# Fitting a nanobody to an ankyrin repeat domain-containing protein

A protein surface that mixes nonpolar patches with charges of both signs poses an awkward problem. A binder gains by shielding the nonpolar atoms from water, but pays for any charge it buries without a partner. The site on this target, an ankyrin repeat domain-containing protein, was such a surface: its strands carried glycine, cysteine, valine and methionine close to aspartates and arginines.

Target sequence: MSDVSSALGVRLYPDLVERGGLAPALVETAARHQLDLGQVTAPEQGRARFTGAELSSDRGVVCVGLGSQARYFMIDLRVSGEVQARGDATDLLQVAQVADAWRAGTTLAELTAQFRFMEEMKRHPVAQAS

Starting nanobody sequence: EVQLVESGGGLVQPGGSLTLSCAASGVYFEFYNMAWYRQAPGKKRELVAGITDGGSTKYMDSVKGRFTISRDNAKNSVYLQMNSLRAEDTAVYYCAAGLRFGRGSLGEPEYWGQGTLVTVSS

Backbone model:
Amino acid sequence: MSDVSSALGVRLYPDLVERGGLAPALVETAARHQLDLGQVTAPEQGRARFTGAELSSDRGVVCVGLGSQARYFMIDLRVSGEVQARGDATDLLQVAQVADAWRAGTTLAELTAQFRFMEEMKRHPVAQAS
Amino acid sequence: EVQLVESGGGLVQPGGSLTLSCAASGVYFEFYNMAWYRQAPGKKRELVAGITDGGSTKYMDSVKGRFTISRDNAKNSVYLQMNSLRAEDTAVYYCAAGLRFGRGSLGEPEYWGQGTLVTVSS
Repeated sequence: MSDVSSALGVRLYPDLVERGGLAPALVETAARHQLDLGQVTAPEQGRARFTGAELSSDRGVVCVGLGSQARYFMIDLRVSGEVQARGDATDLLQVAQVADAWRAGTTLAELTAQFRFMEEMKRHPVAQAS
Repeated sequence: EVQLVESGGGLVQPGGSLTLSCAASGVYFEFYNMAWYRQAPGKKRELVAGITDGGSTKYMDSVKGRFTISRDNAKNSVYLQMNSLRAEDTAVYYCAAGLRFGRGSLGEPEYWGQGTLVTVSS
């Protein structure tokens, strides 16, 4: 059994096992659909090599992770280390589309309207001190 | 891969206060719901307080109004402010993390800290 098969669990993520992990699967999906993820990296050691991905651009980092007991893809959009929006997608293509749209300049309001599984992180108004 | 380290435990008199801290190392802290559990000698480990990735909180009945859980995602940390401590709060307190799937439920944690002892004694 390969290292990638052990890390991912073939039952939930056979497509990722076939492609060697989350990051390479995202790269392949993006290329197939002519989407631009920016710079794609994964940790160099451990299980995270196969279960995590970071998609970096001038607008920040899109962090992607995997569900462990069910198939889904967790997405956080980070700017300067702070999460601006988050969501859970069921399809690799949806993940790639979010990253591409964000990199291309889509606003948080437009992104969450286009991708209904994404939620903008709310900021407390200054007047909320009631 | 994810490591949780608790601190802030100690000896305190009834009515006193303590703040427990849990520092997470590893990747993707924001993907996790966080919780504090406790285990007194001879007792089952029980959920004390939980906080979802989005900040929603839940408390066991006996600690409501006395304990407050919070998280600081920039510092990869979760906190338990414990006020009005009672002898029955004596336990080892554990920080725990589980993936955010099924928001509103803390599920079964995947990662646990080593624990920090809180002793409430006159």

Every structure and effect described here came from computational prediction, with nothing measured. Each variant carried one substitution and was compared with the parent, meaning the best design up to that point. Residues are numbered sequentially along each chain, without an antibody numbering scheme.

## E to D at position 110

Against the target, E to D at position 110 made for a worse predicted binder. Aspartate kept the negative charge of this CDR3 residue on a side chain one carbon shorter. Neither the starting design nor the variant could be placed reliably on the target, so contacts offered no explanation. The starting design remained the parent.

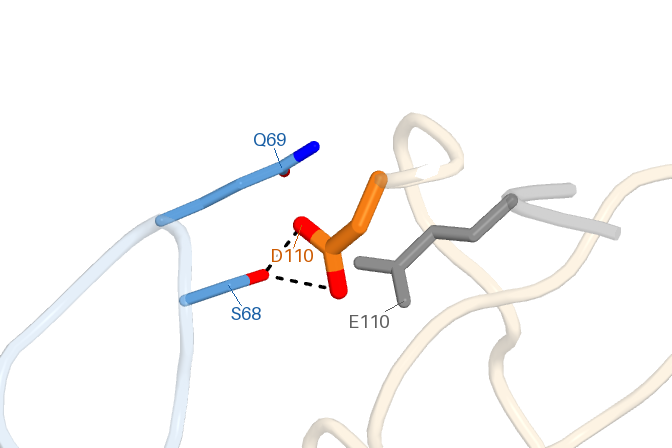
E to D at position 110, with the old side chain in gray, the new one in orange, and target residues S68 and Q69 in blue. Each close-up shows one of several predicted models, with close polar atoms joined by dashes; some don't hold up in repeat predictions, and the text doesn't count them.

## G to P at position 102

In the computed comparison, G to P at position 102 was positive for binding. The nanobody now adopted a defined pose, although P102, in CDR3, made no consistent contact with the target. Glycine allows many backbone conformations and proline few, so the substitution may have steadied the loop in a useful shape. This variant became the parent.

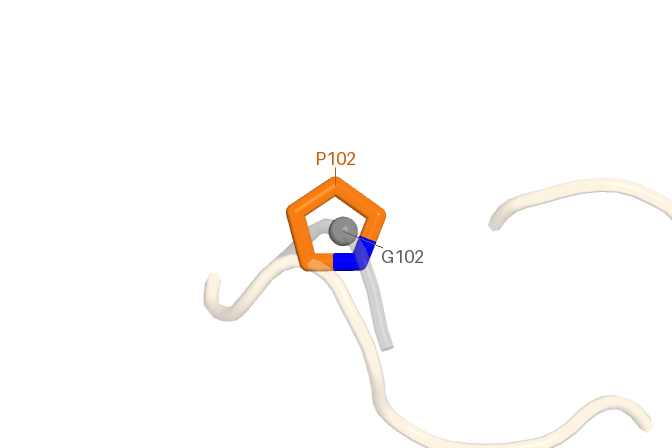
G to P at position 102, with no target residue near enough to be drawn.

## R to T at position 103

R to T at position 103 was predicted to make a looser binder than the parent. R103, in CDR3, had rested against target G87 and formed salt bridges with target D88 and E119. With threonine, the pose became uncertain. A short, neutral side chain presumably could not replace arginine's reach toward those acids, and R103 was kept.

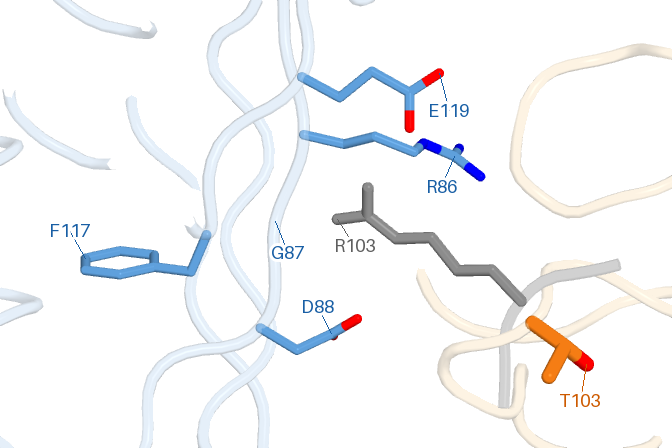
R to T at position 103, with target residues R86, G87, D88, F117 and E119.

## R to V at position 100

After R to V at position 100, the nanobody was expected to bind far more loosely. R100, also in CDR3, had lain against target M74 and R86, hydrogen-bonded to the backbone of I75 and G87, and formed salt bridges with D76 and D88, despite the like charge of R86 nearby. The valine variant had no dependable pose. Valine's lack of polar groups, or its branching next to the backbone, may have suited this loop poorly. The parent was retained.

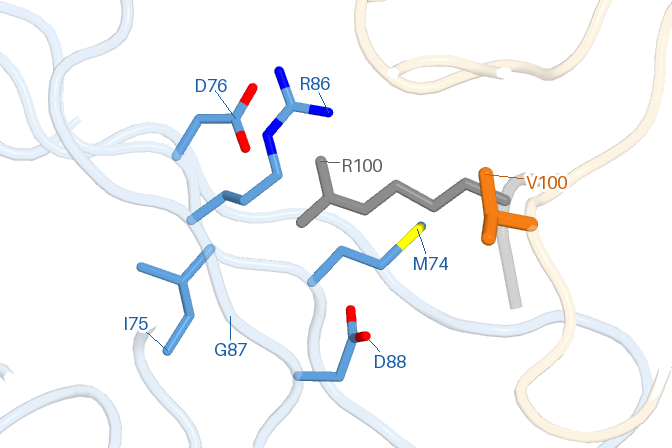
R to V at position 100, overlaid on the parent's pose, with target residues M74, I75, D76, R86, G87 and D88.

## E to I at position 30

E to I at position 30 made for a better binder in the prediction. E30, in CDR1, had formed a salt bridge with target R78 but also sat near the negative charge of target D76. Isoleucine instead packed against target C63 and R78, plausibly trading a conflicted charge for nonpolar contact.

The pose also shifted. Binder Y28 moved from target C63 onto P43 and G52, and binder F101 lost its packing against target Y72. Binder R100 gave up its hydrogen bond to target I75 and gained one through its backbone to Y72. I30 was carried forward.

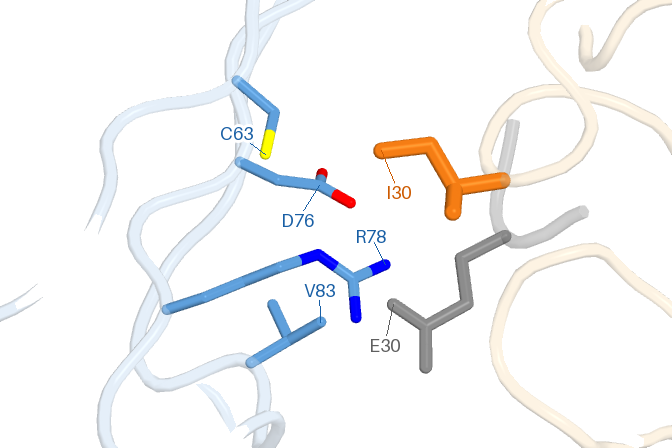
E to I at position 30, with target residues C63, D76, R78 and V83.

## Y to V at position 28

Computed against the parent, Y to V at position 28 was negative for binding. This CDR1 tyrosine had covered target P43 and G52 and hydrogen-bonded to E54, whereas valine only grazed A48, T51 and G52. A new contact between binder V2 and target R47 apparently did not make up for the missing ring and hydroxyl. Y28 stayed.

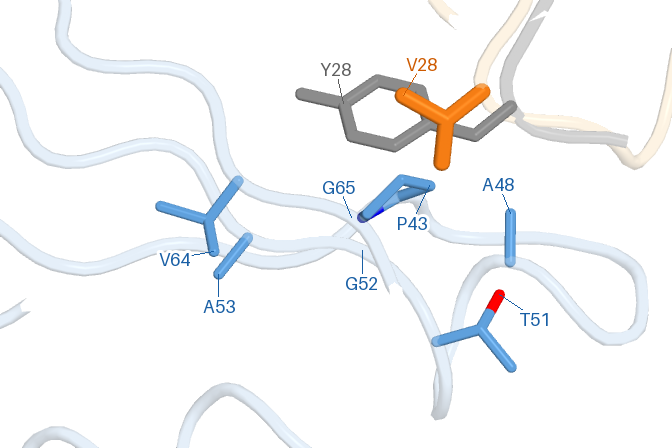
Y to V at position 28, with target residues including P43, A48, T51 and G52.

## S to T at position 56

S to T at position 56 left predicted binding neither tighter nor looser. Neither side chain made a lasting target contact from this CDR2 position, so the added methyl group probably had little to act on. The substitution was not adopted.

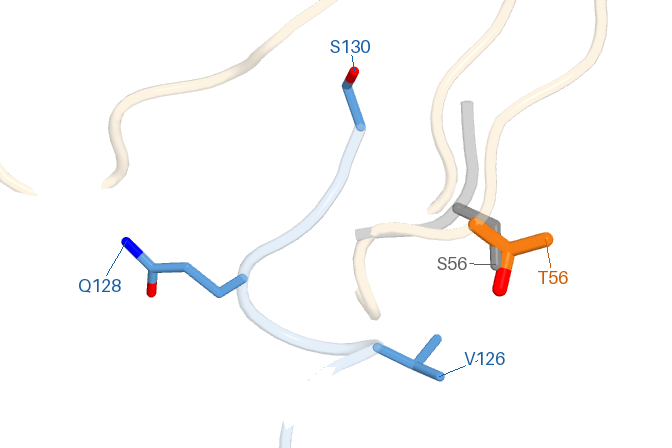
S to T at position 56, with target residues V126, Q128 and S130.

## E to D at position 110 in the current parent

After E to D at position 110, now alongside P102 and I30, the nanobody was predicted to bind about as before. E110 had hydrogen-bonded to target S68, while the shorter aspartate only brushed Q69, suggesting that this bond contributed little. The same substitution had fared worse in the starting design, showing that an effect can depend on the surrounding sequence. The parent kept E110.

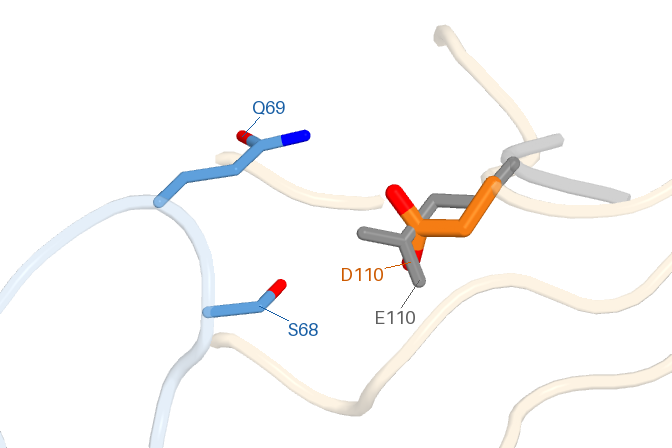
E to D at position 110, with target residues S68 and Q69.

## F to T at position 101

Against the target, F to T at position 101 made for a better modelled binder. The CDR3 phenylalanine had only skimmed target Q69 and Y72, and threonine likewise made slight contact with Y72. Elsewhere, binder Y111 gained a hydrogen bond to target R47. Replacing a large, underused nonpolar ring may have let the loop settle more favorably. This variant became the parent.

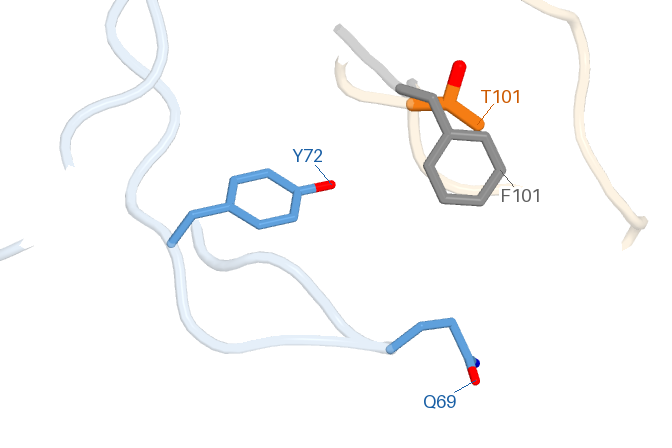
F to T at position 101, with target residues Q69 and Y72.

## I to D at position 30

The computed effect of I to D at position 30 was strongly negative for binding. Aspartate kept contact with target R78 and added a salt bridge to it, but lost isoleucine's packing against C63. Both acids tried here thus ranked below isoleucine despite pairing with R78. Nonpolar contact seemed to be worth more than a salt bridge so near target D76, and I30 was retained.

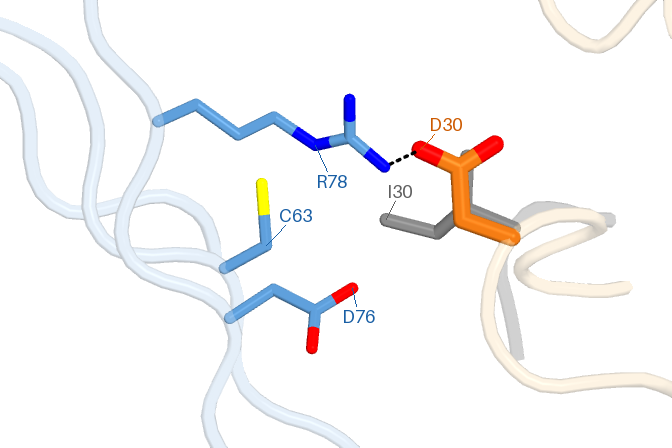
I to D at position 30, with target residues C63, D76 and R78.

## R to D at position 100

Relative to the parent, R to D at position 100 was expected to give a looser binder. Of arginine's contacts, only the backbone hydrogen bond to target Y72 survived. Binder P102 also lost contact with Y72, while binder Y28 gained one with target V64. Placing a negative charge toward target D76 and D88 was probably unfavorable. The parent was unchanged.

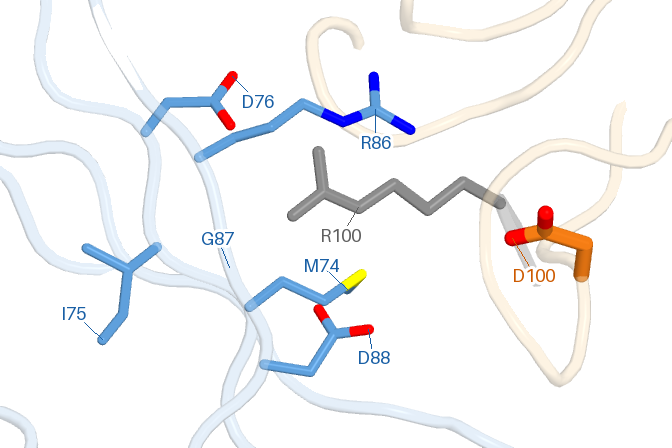
R to D at position 100, with target residues including M74, D76, R86 and D88.

## R to Q at position 100

After R to Q at position 100, the nanobody was predicted to bind more tightly. Glutamine held no persistent target contact, giving up arginine's salt bridges to D76 and D88 but also its closeness to the positive R86. Binder T101 now packed against target Y72 and hydrogen-bonded to D88, and binder Y28 reached target V64. Packing was lost between binder Y28 and target E54, binder I30 and target R78, and binder P102 and target Y72.

In this variant, binder R103 paired with both D76 and D88. A neutral, polar, flexible residue at position 100 may have left those acids to its neighbors while avoiding the drawbacks of valine and aspartate. Q100 was carried forward.

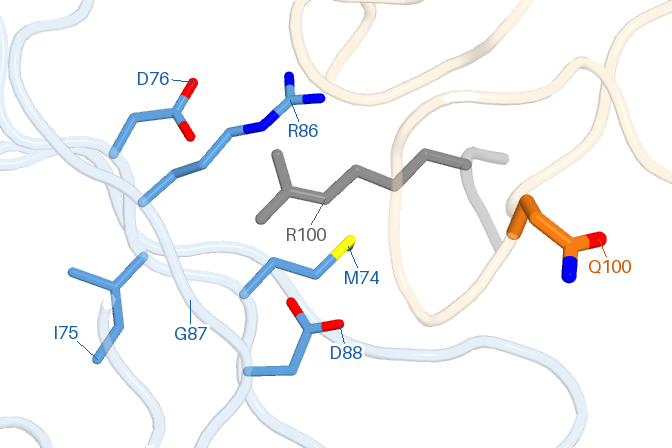
R to Q at position 100, with target residues including M74, D76, R86 and D88.

## G to P at position 26

G to P at position 26 made for a far worse predicted binder. This CDR1 glycine had only lightly touched target R47, yet the proline variant could not be placed with confidence. So slight a contact hardly explained the loss, and the loop may have needed a backbone shape that proline forbids. G26 stayed.

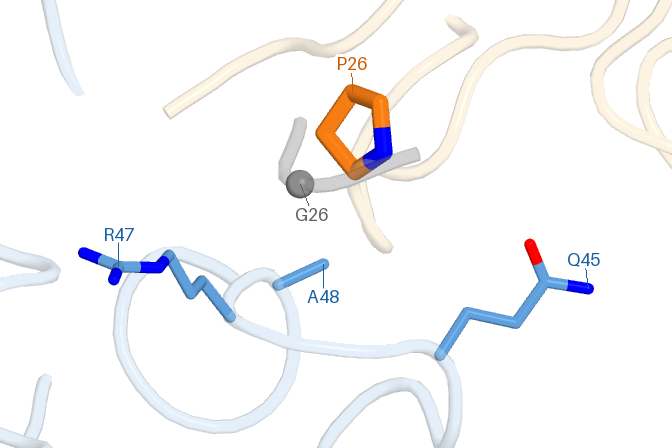
G to P at position 26, overlaid on the parent's pose, with target residues Q45, R47 and A48.

## F to G at position 31

Computed against the parent, F to G at position 31 was sharply negative for binding. F31, in CDR1, had spread across target C63, V64, G65, M74 and D76, and without it no reliable pose emerged. Unlike the phenylalanine at position 101, this ring appeared to be an anchor, though glycine's flexibility may have added to the loss. F31 was kept.

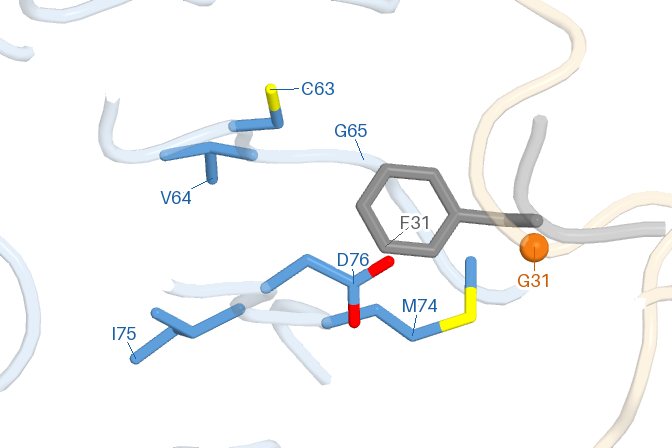
F to G at position 31, with target residues C63, V64, G65, M74, I75 and D76.

## Y to N at position 28

Y to N at position 28 was predicted to make a far looser binder than the parent. Tyrosine had packed against target P43, G52 and V64 and hydrogen-bonded to E54, while the asparagine variant had no settled pose. Neither a small polar residue nor the nonpolar valine had replaced it successfully, suggesting that the ring's size and reach mattered. The parent was retained.

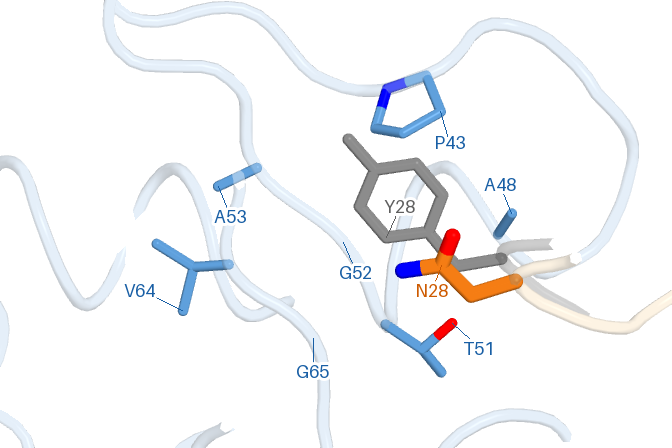
Y to N at position 28, overlaid on the parent's pose, with target residues including P43, G52 and V64.

## The resulting design

The best design overall combined E to I at position 30, R to Q at position 100, F to T at position 101 and G to P at position 102. Its predicted binding was far better than that of the starting design, and its interface was modelled with confidence.

Final nanobody sequence: EVQLVESGGGLVQPGGSLTLSCAASGVYFIFYNMAWYRQAPGKKRELVAGITDGGSTKYMDSVKGRFTISRDNAKNSVYLQMNSLRAEDTAVYYCAAGLQTPRGSLGEPEYWGQGTLVTVSS

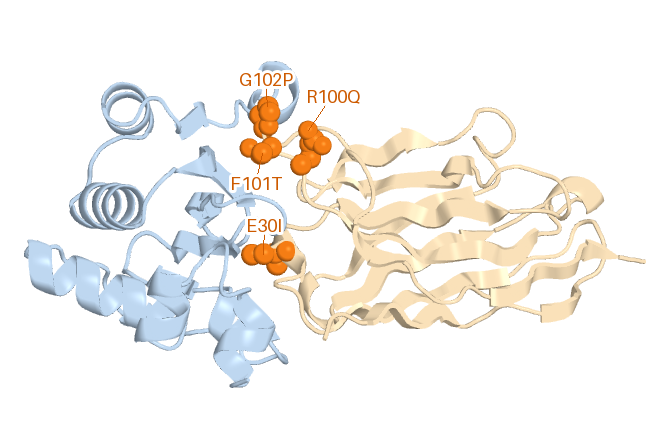
The whole final complex, with the target in pale blue, the binder in pale orange, and side chains that differ from the start as orange spheres.

## What this target wants from a binder

In CDR1, the predictions favored aromatic and nonpolar side chains: tyrosine at position 28 over target P43, G52 and V64, isoleucine at 30 against C63, and phenylalanine at 31 across the strands. In CDR3, they favored arginine at 103 to meet target D76 and D88, supported by neutral glutamine at 100, small polar threonine at 101 and proline at 102. Binder L99 lay against target G67, S68 and M74, binder D53 paired with target R86, and framework N76 hydrogen-bonded to target Q45, but these positions were never varied.

The predictions disfavored shrinking the aromatic residues at 28 and 31, placing an acid at 30 or 100, using valine at 100 or threonine at 103, and putting proline at 26. On this mixed surface, they rewarded nonpolar packing and a well-placed arginine over offering a counter-charge at every opportunity.